Biochemist: The target is cell division protein SepF from Fusobacteriaceae: MVADNNNVDIVFLKPSKFEDCVICAKYIKEDKIVNMNLSQLDDKDSRRVLDYVAGAIFITKADIVNVGNRIFCSVPVNKSFLNETDRESVRDYETEEEIIRG

The starting nanobody, numbered sequentially, is: QLQLVESGGGLVQAGGSMRLSCAASGSIAFFKMGWHRQAPGKQRELVAAILLSAANYDDSVKGRFTISRDNTKNTVYLQMNSLKVEDTAVYYCARRFNVNGRFENYWGQGTQVTVSS

This is the structural model for those sequences.
Amino acid sequence: MVADNNNVDIVFLKPSKFEDCVICAKYIKEDKIVNMNLSQLDDKDSRRVLDYVAGAIFITKADIVNVGNRIFCSVPVNKSFLNETDRESVRDYETEEEIIRG
Amino acid sequence: QLQLVESGGGLVQAGGSMRLSCAASGSIAFFKMGWHRQAPGKQRELVAAILLSAANYDDSVKGRFTISRDNTKNTVYLQMNSLKVEDTAVYYCARRFNVNGRFENYWGQGTQVTVSS
């Protein structure tokens, strides 16, 4: 029996390859909070995963948060959370630029 | 703190083209950015939004408007082609953010676009 627990509000994923983006997008479409640790991917595959999930993020009206240390979190509309990391003035801009350049 | 400054608006004849720019004082790389517009007497409405390589458009502008961004300049663009009188509005740049569990927009001051027949 494969559990699809509707009591689960948040999913922590650590993609090891680009194709794991499908699993990320699945949970985003289920309106879960999806925490994606991209530390096992190079910058190119990190870009590809994020580009893939951006479509699901638009469909579900979610938003994405850069948590730091190559971790990105998709948060559904109307979910409450608190981000205690530094705001945009002191963020992981080097990692963002590396992923963008891919 | 974050500042968004729109530019590029003005007067244009119907059928013409215009490009709006939104310069941000901070990074836009992983934020949902958007253009909204407000015509006189109407509510502000979303025109286009962009996140990474994905873009979404209001049906009234699909095929005529293109949203894009340049992360090295922290700038978002709206290319408007085949302009109609109905496109006359103040256009606002927006960046999504989360505070106290709610997603809200930082807004620019707006730039007027007037399309004459």

Structural biologist: All structures and binding effects here are computed, not measured.

Biochemist: Should I expect tyrosines in place of the binder's Arg95 and Arg96, which form salt bridges with target Glu88 and Asp63 respectively, to boost binding?

Structural biologist: No, expect a steep decline. No reliable pose emerges, perhaps because both charge pairs are lost.

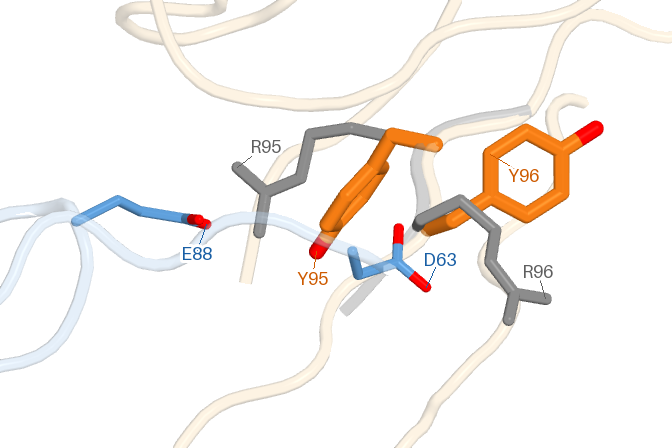
Tyrosines 95 and 96 are overlaid on the earlier pose near target Asp63 and Glu88, with old side chains gray, new ones orange and target residues blue. In every panel, a dashed line is a polar contact in that particular model; the text follows the consensus of the predictions, so the two can differ.

Biochemist: Binder Phe30 touches target Leu50, Phe72, Glu96, Ile99 and Ile100. Does aspartate in its place improve complementarity?

Structural biologist: No, predicted binding worsens. The placement becomes uncertain; in this template, a charge may suit those mostly nonpolar neighbors poorly.

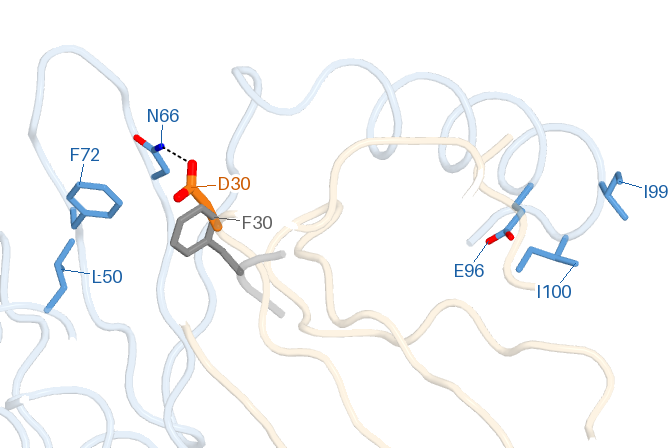
Aspartate replaces Phe30 near target Leu50, Phe72 and Ile100.

Biochemist: Binder Leu52 meets target Leu50, and Asn56 meets target Phe58. With glycine and glutamate in their respective places, does the mutant hold on as well?

Structural biologist: No, it is predicted to hold far less well, and finds no convincing pose. Lost hydrophobic contact or a charge beside the ring could be responsible.

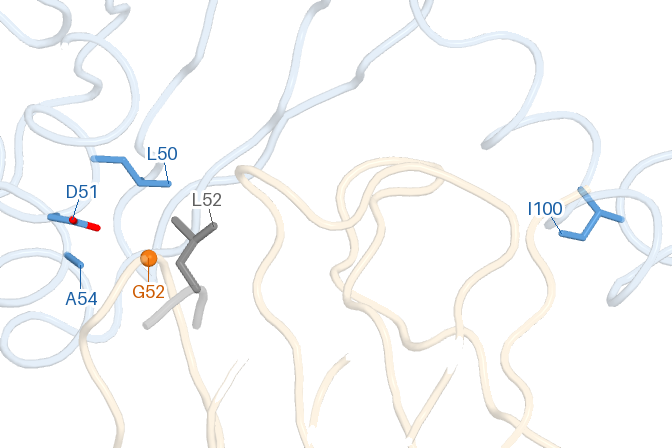
Glycine replaces Leu52 near target Leu50 and Ala54.

Biochemist: Binder Ala29 grazes target Glu96, and Ser53 hydrogen-bonds to target Asp51. Do arginine at 29 and lysine at 53 improve on the template?

Structural biologist: No, modelled binding declines sharply. The geometry is unresolved, but lysine probably cannot reproduce serine's short-range bonding.

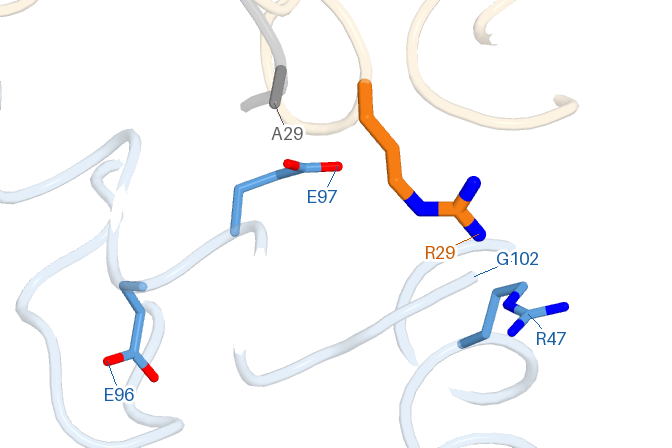
Arginine replaces Ala29 near target Glu96 and Glu97.

Biochemist: Should I expect a boost from valine in place of binder Ala54, which rests against the target's own Ala54 and Phe58?

Structural biologist: No, expect about the same binding, so the template stays. Valine keeps the same partners, and its extra bulk seems tolerated.

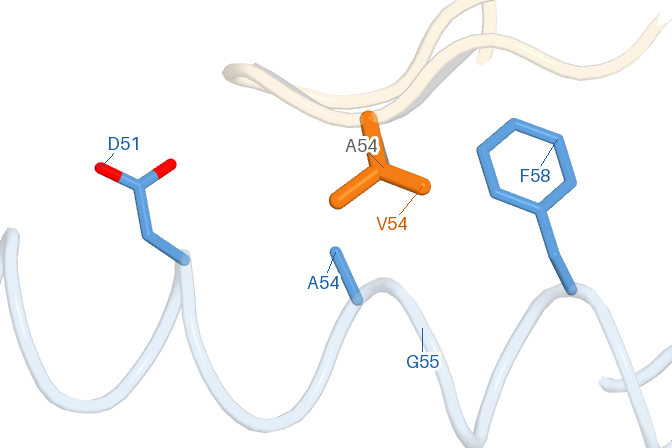
Valine replaces binder Ala54 near target Ala54 and Phe58.

Biochemist: Binder Leu51 nestles among target Ala54, Ile57, Phe58 and Ile64, while Leu52 touches target Leu50. Do aspartate at 51 and tyrosine at 52 improve the fit?

Structural biologist: No, predicted binding is much worse, with no dependable pose. Burying a carboxylate in that greasy patch is probably costly, though tyrosine may contribute.

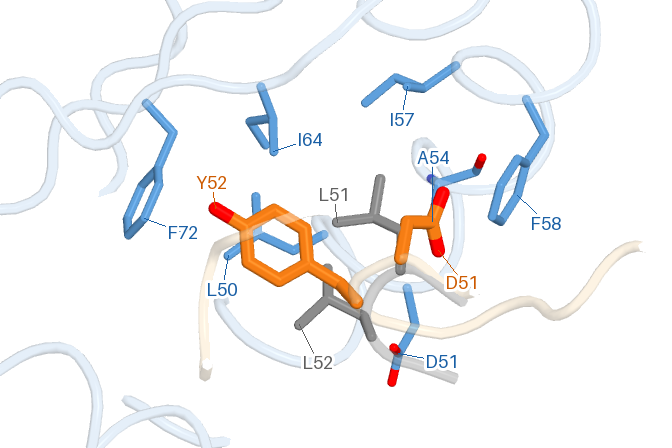
Asp51 and Tyr52 are overlaid on the binder's earlier pose near target Leu50, Ile57 and Phe58.

Biochemist: With only arginine in place of Leu52, beside target Leu50, does the binder hold on as before?

Structural biologist: No, its computed hold is far weaker. It cannot be placed reliably, which suggests this position needs a nonpolar side chain.

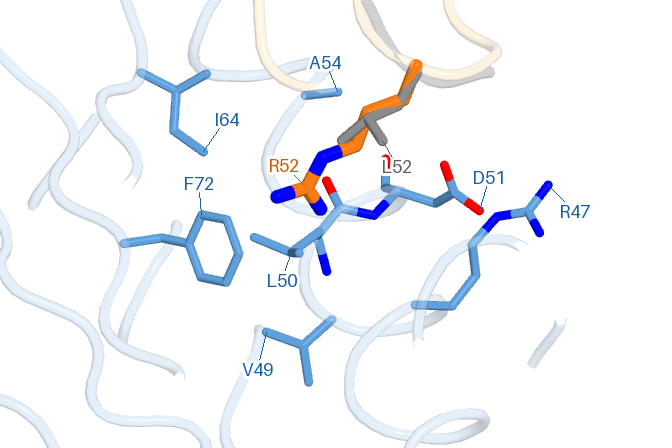
Arg52 is overlaid on the earlier pose near target Arg47, Leu50 and Phe72.

Biochemist: Take phenylalanine in place of that Leu52, and serine in place of Phe97, which has no stable target partner. Is binding better than the template's?

Structural biologist: Yes, predicted binding improves, and both edits enter the template. Phe52 reaches target Phe72 as well as Leu50, and Ser97 brushes target Phe81. Binder Phe30 loses target Leu50, and binder Asn98 loses its packing against Phe81. The ring may fill the hydrophobic patch better, but either edit could matter.

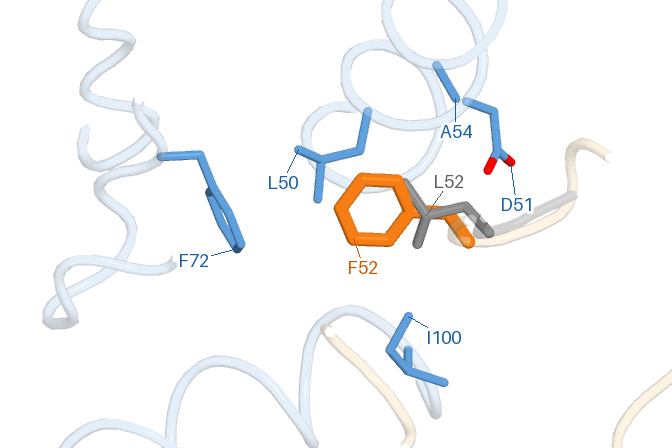
Phenylalanine replaces Leu52 near target Leu50 and Phe72.

Biochemist: Should I expect a boost from lysine in place of Ser53, the partner of target Asp51, plus tryptophan in place of Ala55, which skims target Phe58?

Structural biologist: No, expect a large decline and no settled pose. Both Lys53 mutants fare badly, pointing to serine's hydrogen bonds, although neither isolates that edit.

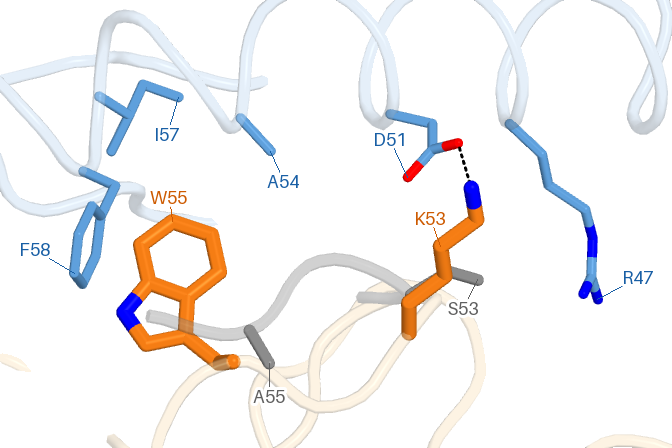
Lysine and tryptophan replace Ser53 and Ala55 near target Asp51 and Phe58.

Biochemist: Binder Leu51 sits among target Ala54, Ile57, Phe58 and Ile64, and Arg96 pairs with target Asp63. Do tyrosine at 51 and glutamine at 96 improve complementarity?

Structural biologist: No, predicted binding worsens greatly, leaving no trustworthy pose. Tyrosine may be too bulky for that patch, and neutral glutamine cannot form the salt bridge; either could account for the loss.

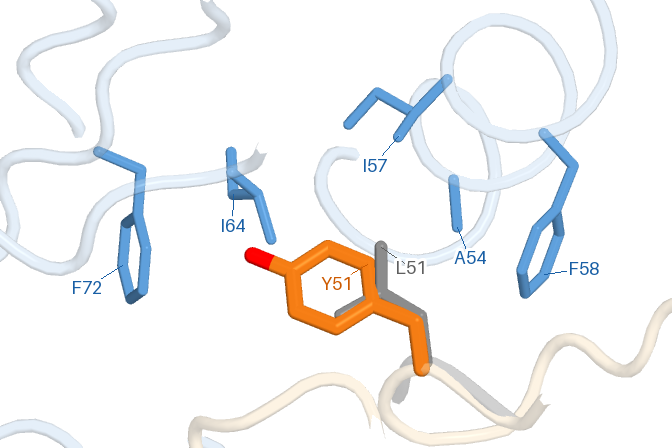
Tyrosine in place of Leu51 is overlaid on the earlier pose near target Ile57, Phe58 and Ile64.

Biochemist: Binder Ala54 now leans on target Phe58, which Ala55 only skims. With valine at 54 and threonine at 55, does the mutant hold on as well?

Structural biologist: Yes, its modelled hold is even better, and both edits are carried forward. Val54 contacts target Asp51, Ala54 and Phe58, while Thr55 stays at the fringe. Valine alone makes little difference in the starting design, so the gain may depend on threonine or on the changed template.

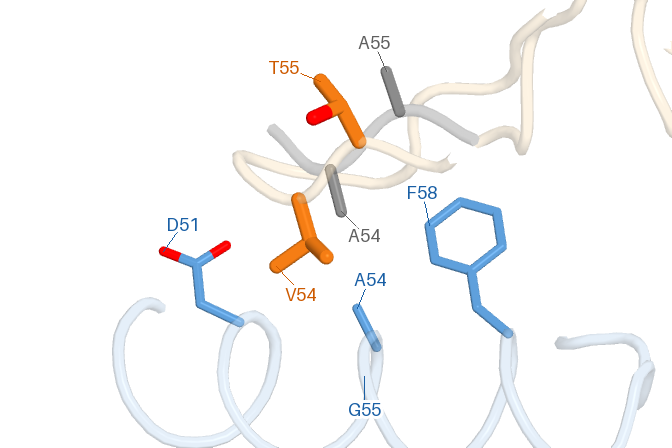
Valine and threonine replace binder Ala54 and Ala55 near target Asp51 and Phe58.

Biochemist: Binder Phe52 now touches target Leu50 and Ile64, and Asn56 touches target Phe58. Do leucine at 52 and aspartate at 56 improve on the template?

Structural biologist: No, binding is predicted to weaken. Leu52 meets target Arg47, Leu50 and Asp51, binder Asp56 stays against Phe58, and binder Val54 loses target Asp51. The missing ring or the added charge could explain it.

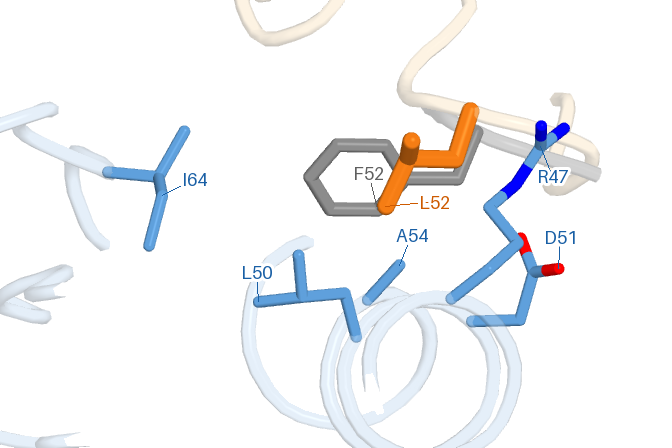
Leucine replaces Phe52 near target Arg47, Leu50 and Ile64.

Biochemist: Should I expect a boost from glycine in place of binder Arg102, which hardly reaches target Phe81?

Structural biologist: No, expect a decline. The binder shifts, and Gly102's backbone hydrogen-bonds to target Asp63, while binder Arg96 and Phe103 stop packing against that residue. Glycine's flexibility may let the CDR3 loop rearrange unfavorably.

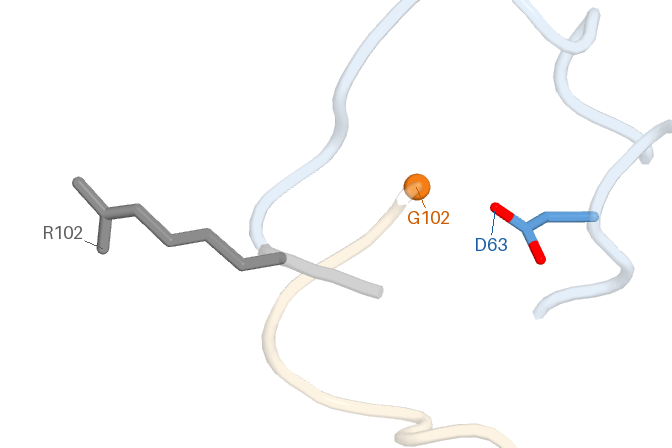
Glycine replaces Arg102 near target Asp63, with the old binder overlaid on the new pose.

Biochemist: Binder Ala49 contacts target Phe58, and Asn100 grazes target Leu82. Do valine at 49 and tyrosine at 100 improve the fit?

Structural biologist: No, computed binding is much worse. The pose moves, though Val49 keeps Phe58 and Tyr100 lightly meets target Phe81 and Leu82. These contacts don't explain the loss.

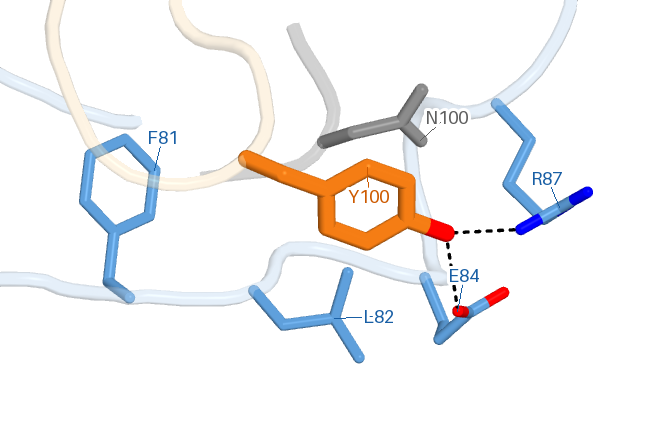
Tyrosine replaces Asn100 near target Phe81 and Leu82, with the old binder overlaid on the new pose.

Biochemist: Binder Arg96 lies against target Asp63 in a salt bridge. With leucine in its place, is the hold as good?

Structural biologist: No, the predicted hold is weaker. Leucine scarcely reaches Asp63, the binder repositions, and its Phe103 loses target Asp63 and Val75. The charge pair probably helps anchor this loop.

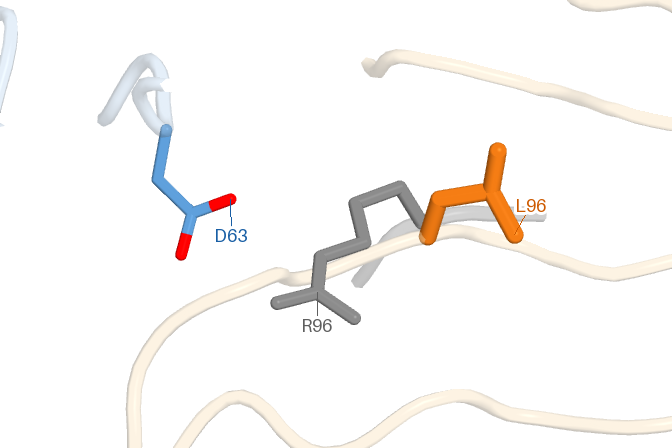
Leucine replaces Arg96 near target Asp63.

Biochemist: Binder Phe30 now touches target Phe72, Glu97 and Ile100. With aspartate in its place, is binding better than this template's?

Structural biologist: Yes, predicted binding improves, so the edit is kept. Asp30 hydrogen-bonds to target Asn66 and still touches Phe72. Binder Phe52 regains Phe72, while Lys32 loses its bond to the backbone of target Ala62. The same edit hurts the starting design; perhaps Phe52 now covers the hydrophobic patch, freeing position 30 for a polar role.

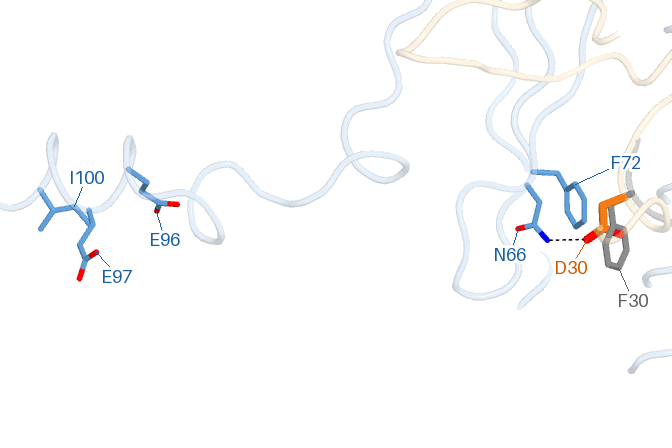
Aspartate replaces Phe30 near target Asn66 and Phe72.

Biochemist: Consider isoleucine in place of Leu51, among target Ala54, Ile57, Phe58 and Ile64, and lysine in place of Arg96, paired with target Asp63. Should I expect a boost?

Structural biologist: No, expect a large drop. In an altered pose, Lys96 keeps the salt bridge but not the packing, Ile51 misses Ile64, and binder Phe103 loses target Asp63 and Val65. Shape seems to matter at one or both positions, even with the chemistry conserved.

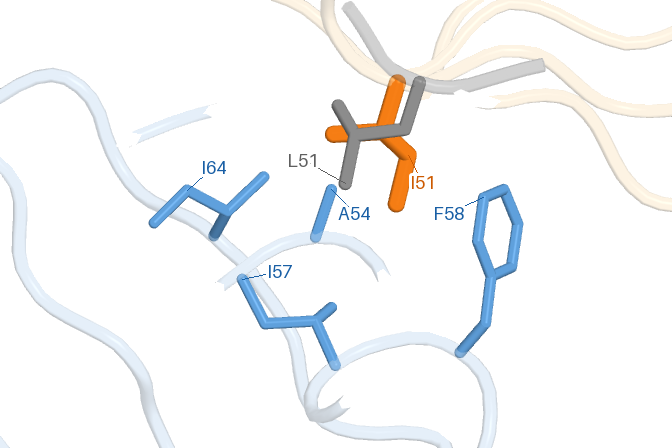
Isoleucine replaces Leu51 near target Ile57, Phe58 and Ile64.

Biochemist: Binder Asn98 brushes target Phe81, Asn83 and Asp86, while Val99 has no consistent partner. Do tyrosine at 98 and arginine at 99 improve complementarity?

Structural biologist: No, predicted binding is about the same, so neither is kept. The pose shifts, and Tyr98 lies against target Val65 and Phe81, hydrogen-bonding to the backbones of Phe81 and Asn83, while Arg99 stays unengaged. The added contacts bring no evident gain.

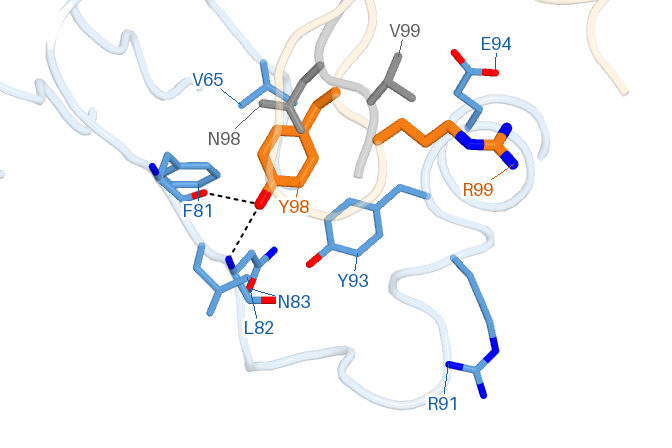
Tyrosine and arginine replace Asn98 and Val99 near target Val65, Phe81 and Asn83.

Biochemist: Which design ranks highest overall?

Structural biologist: The one carrying Asp30, Phe52, Val54, Thr55 and Ser97, which is predicted to bind far better than the start: QLQLVESGGGLVQAGGSMRLSCAASGSIADFKMGWHRQAPGKQRELVAAILFSVTNYDDSVKGRFTISRDNTKNTVYLQMNSLKVEDTAVYYCARRSNVNGRFENYWGQGTQVTVSS

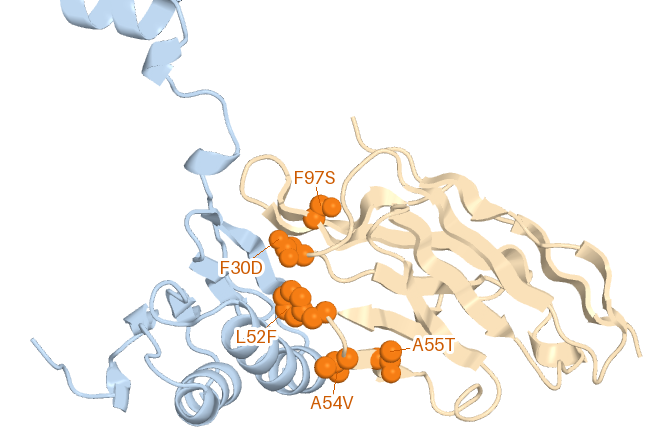
The final complex shows the target in pale blue and the binder in pale orange, with side chains that differ from the start as orange spheres.

Biochemist: What does this target want from a binder?

Structural biologist: The predictions favor a largely hydrophobic CDR2 against the target's helix and neighboring strands. Binder Leu51 fits among target Ala54, Ile57, Phe58 and Ile64; binder Phe52 covers target Leu50, Ile64 and Phe72; and binder Ala49, Val54 and Asn56 gather around target Phe58. Polar anchors surround this core: Ser53 bonds to target Asp51, Arg96 pairs with target Asp63, and, in the later template, Asp30 bonds to target Asn66. Binder Phe103 adds an aromatic ring against target Asp63, Val65 and Val75.

The predictions disfavor arginine at binder position 52, leucine at 96 and glycine at 102. Paired edits also argue, less directly, against replacing Leu51, putting lysine at 53 or placing an acid at 56.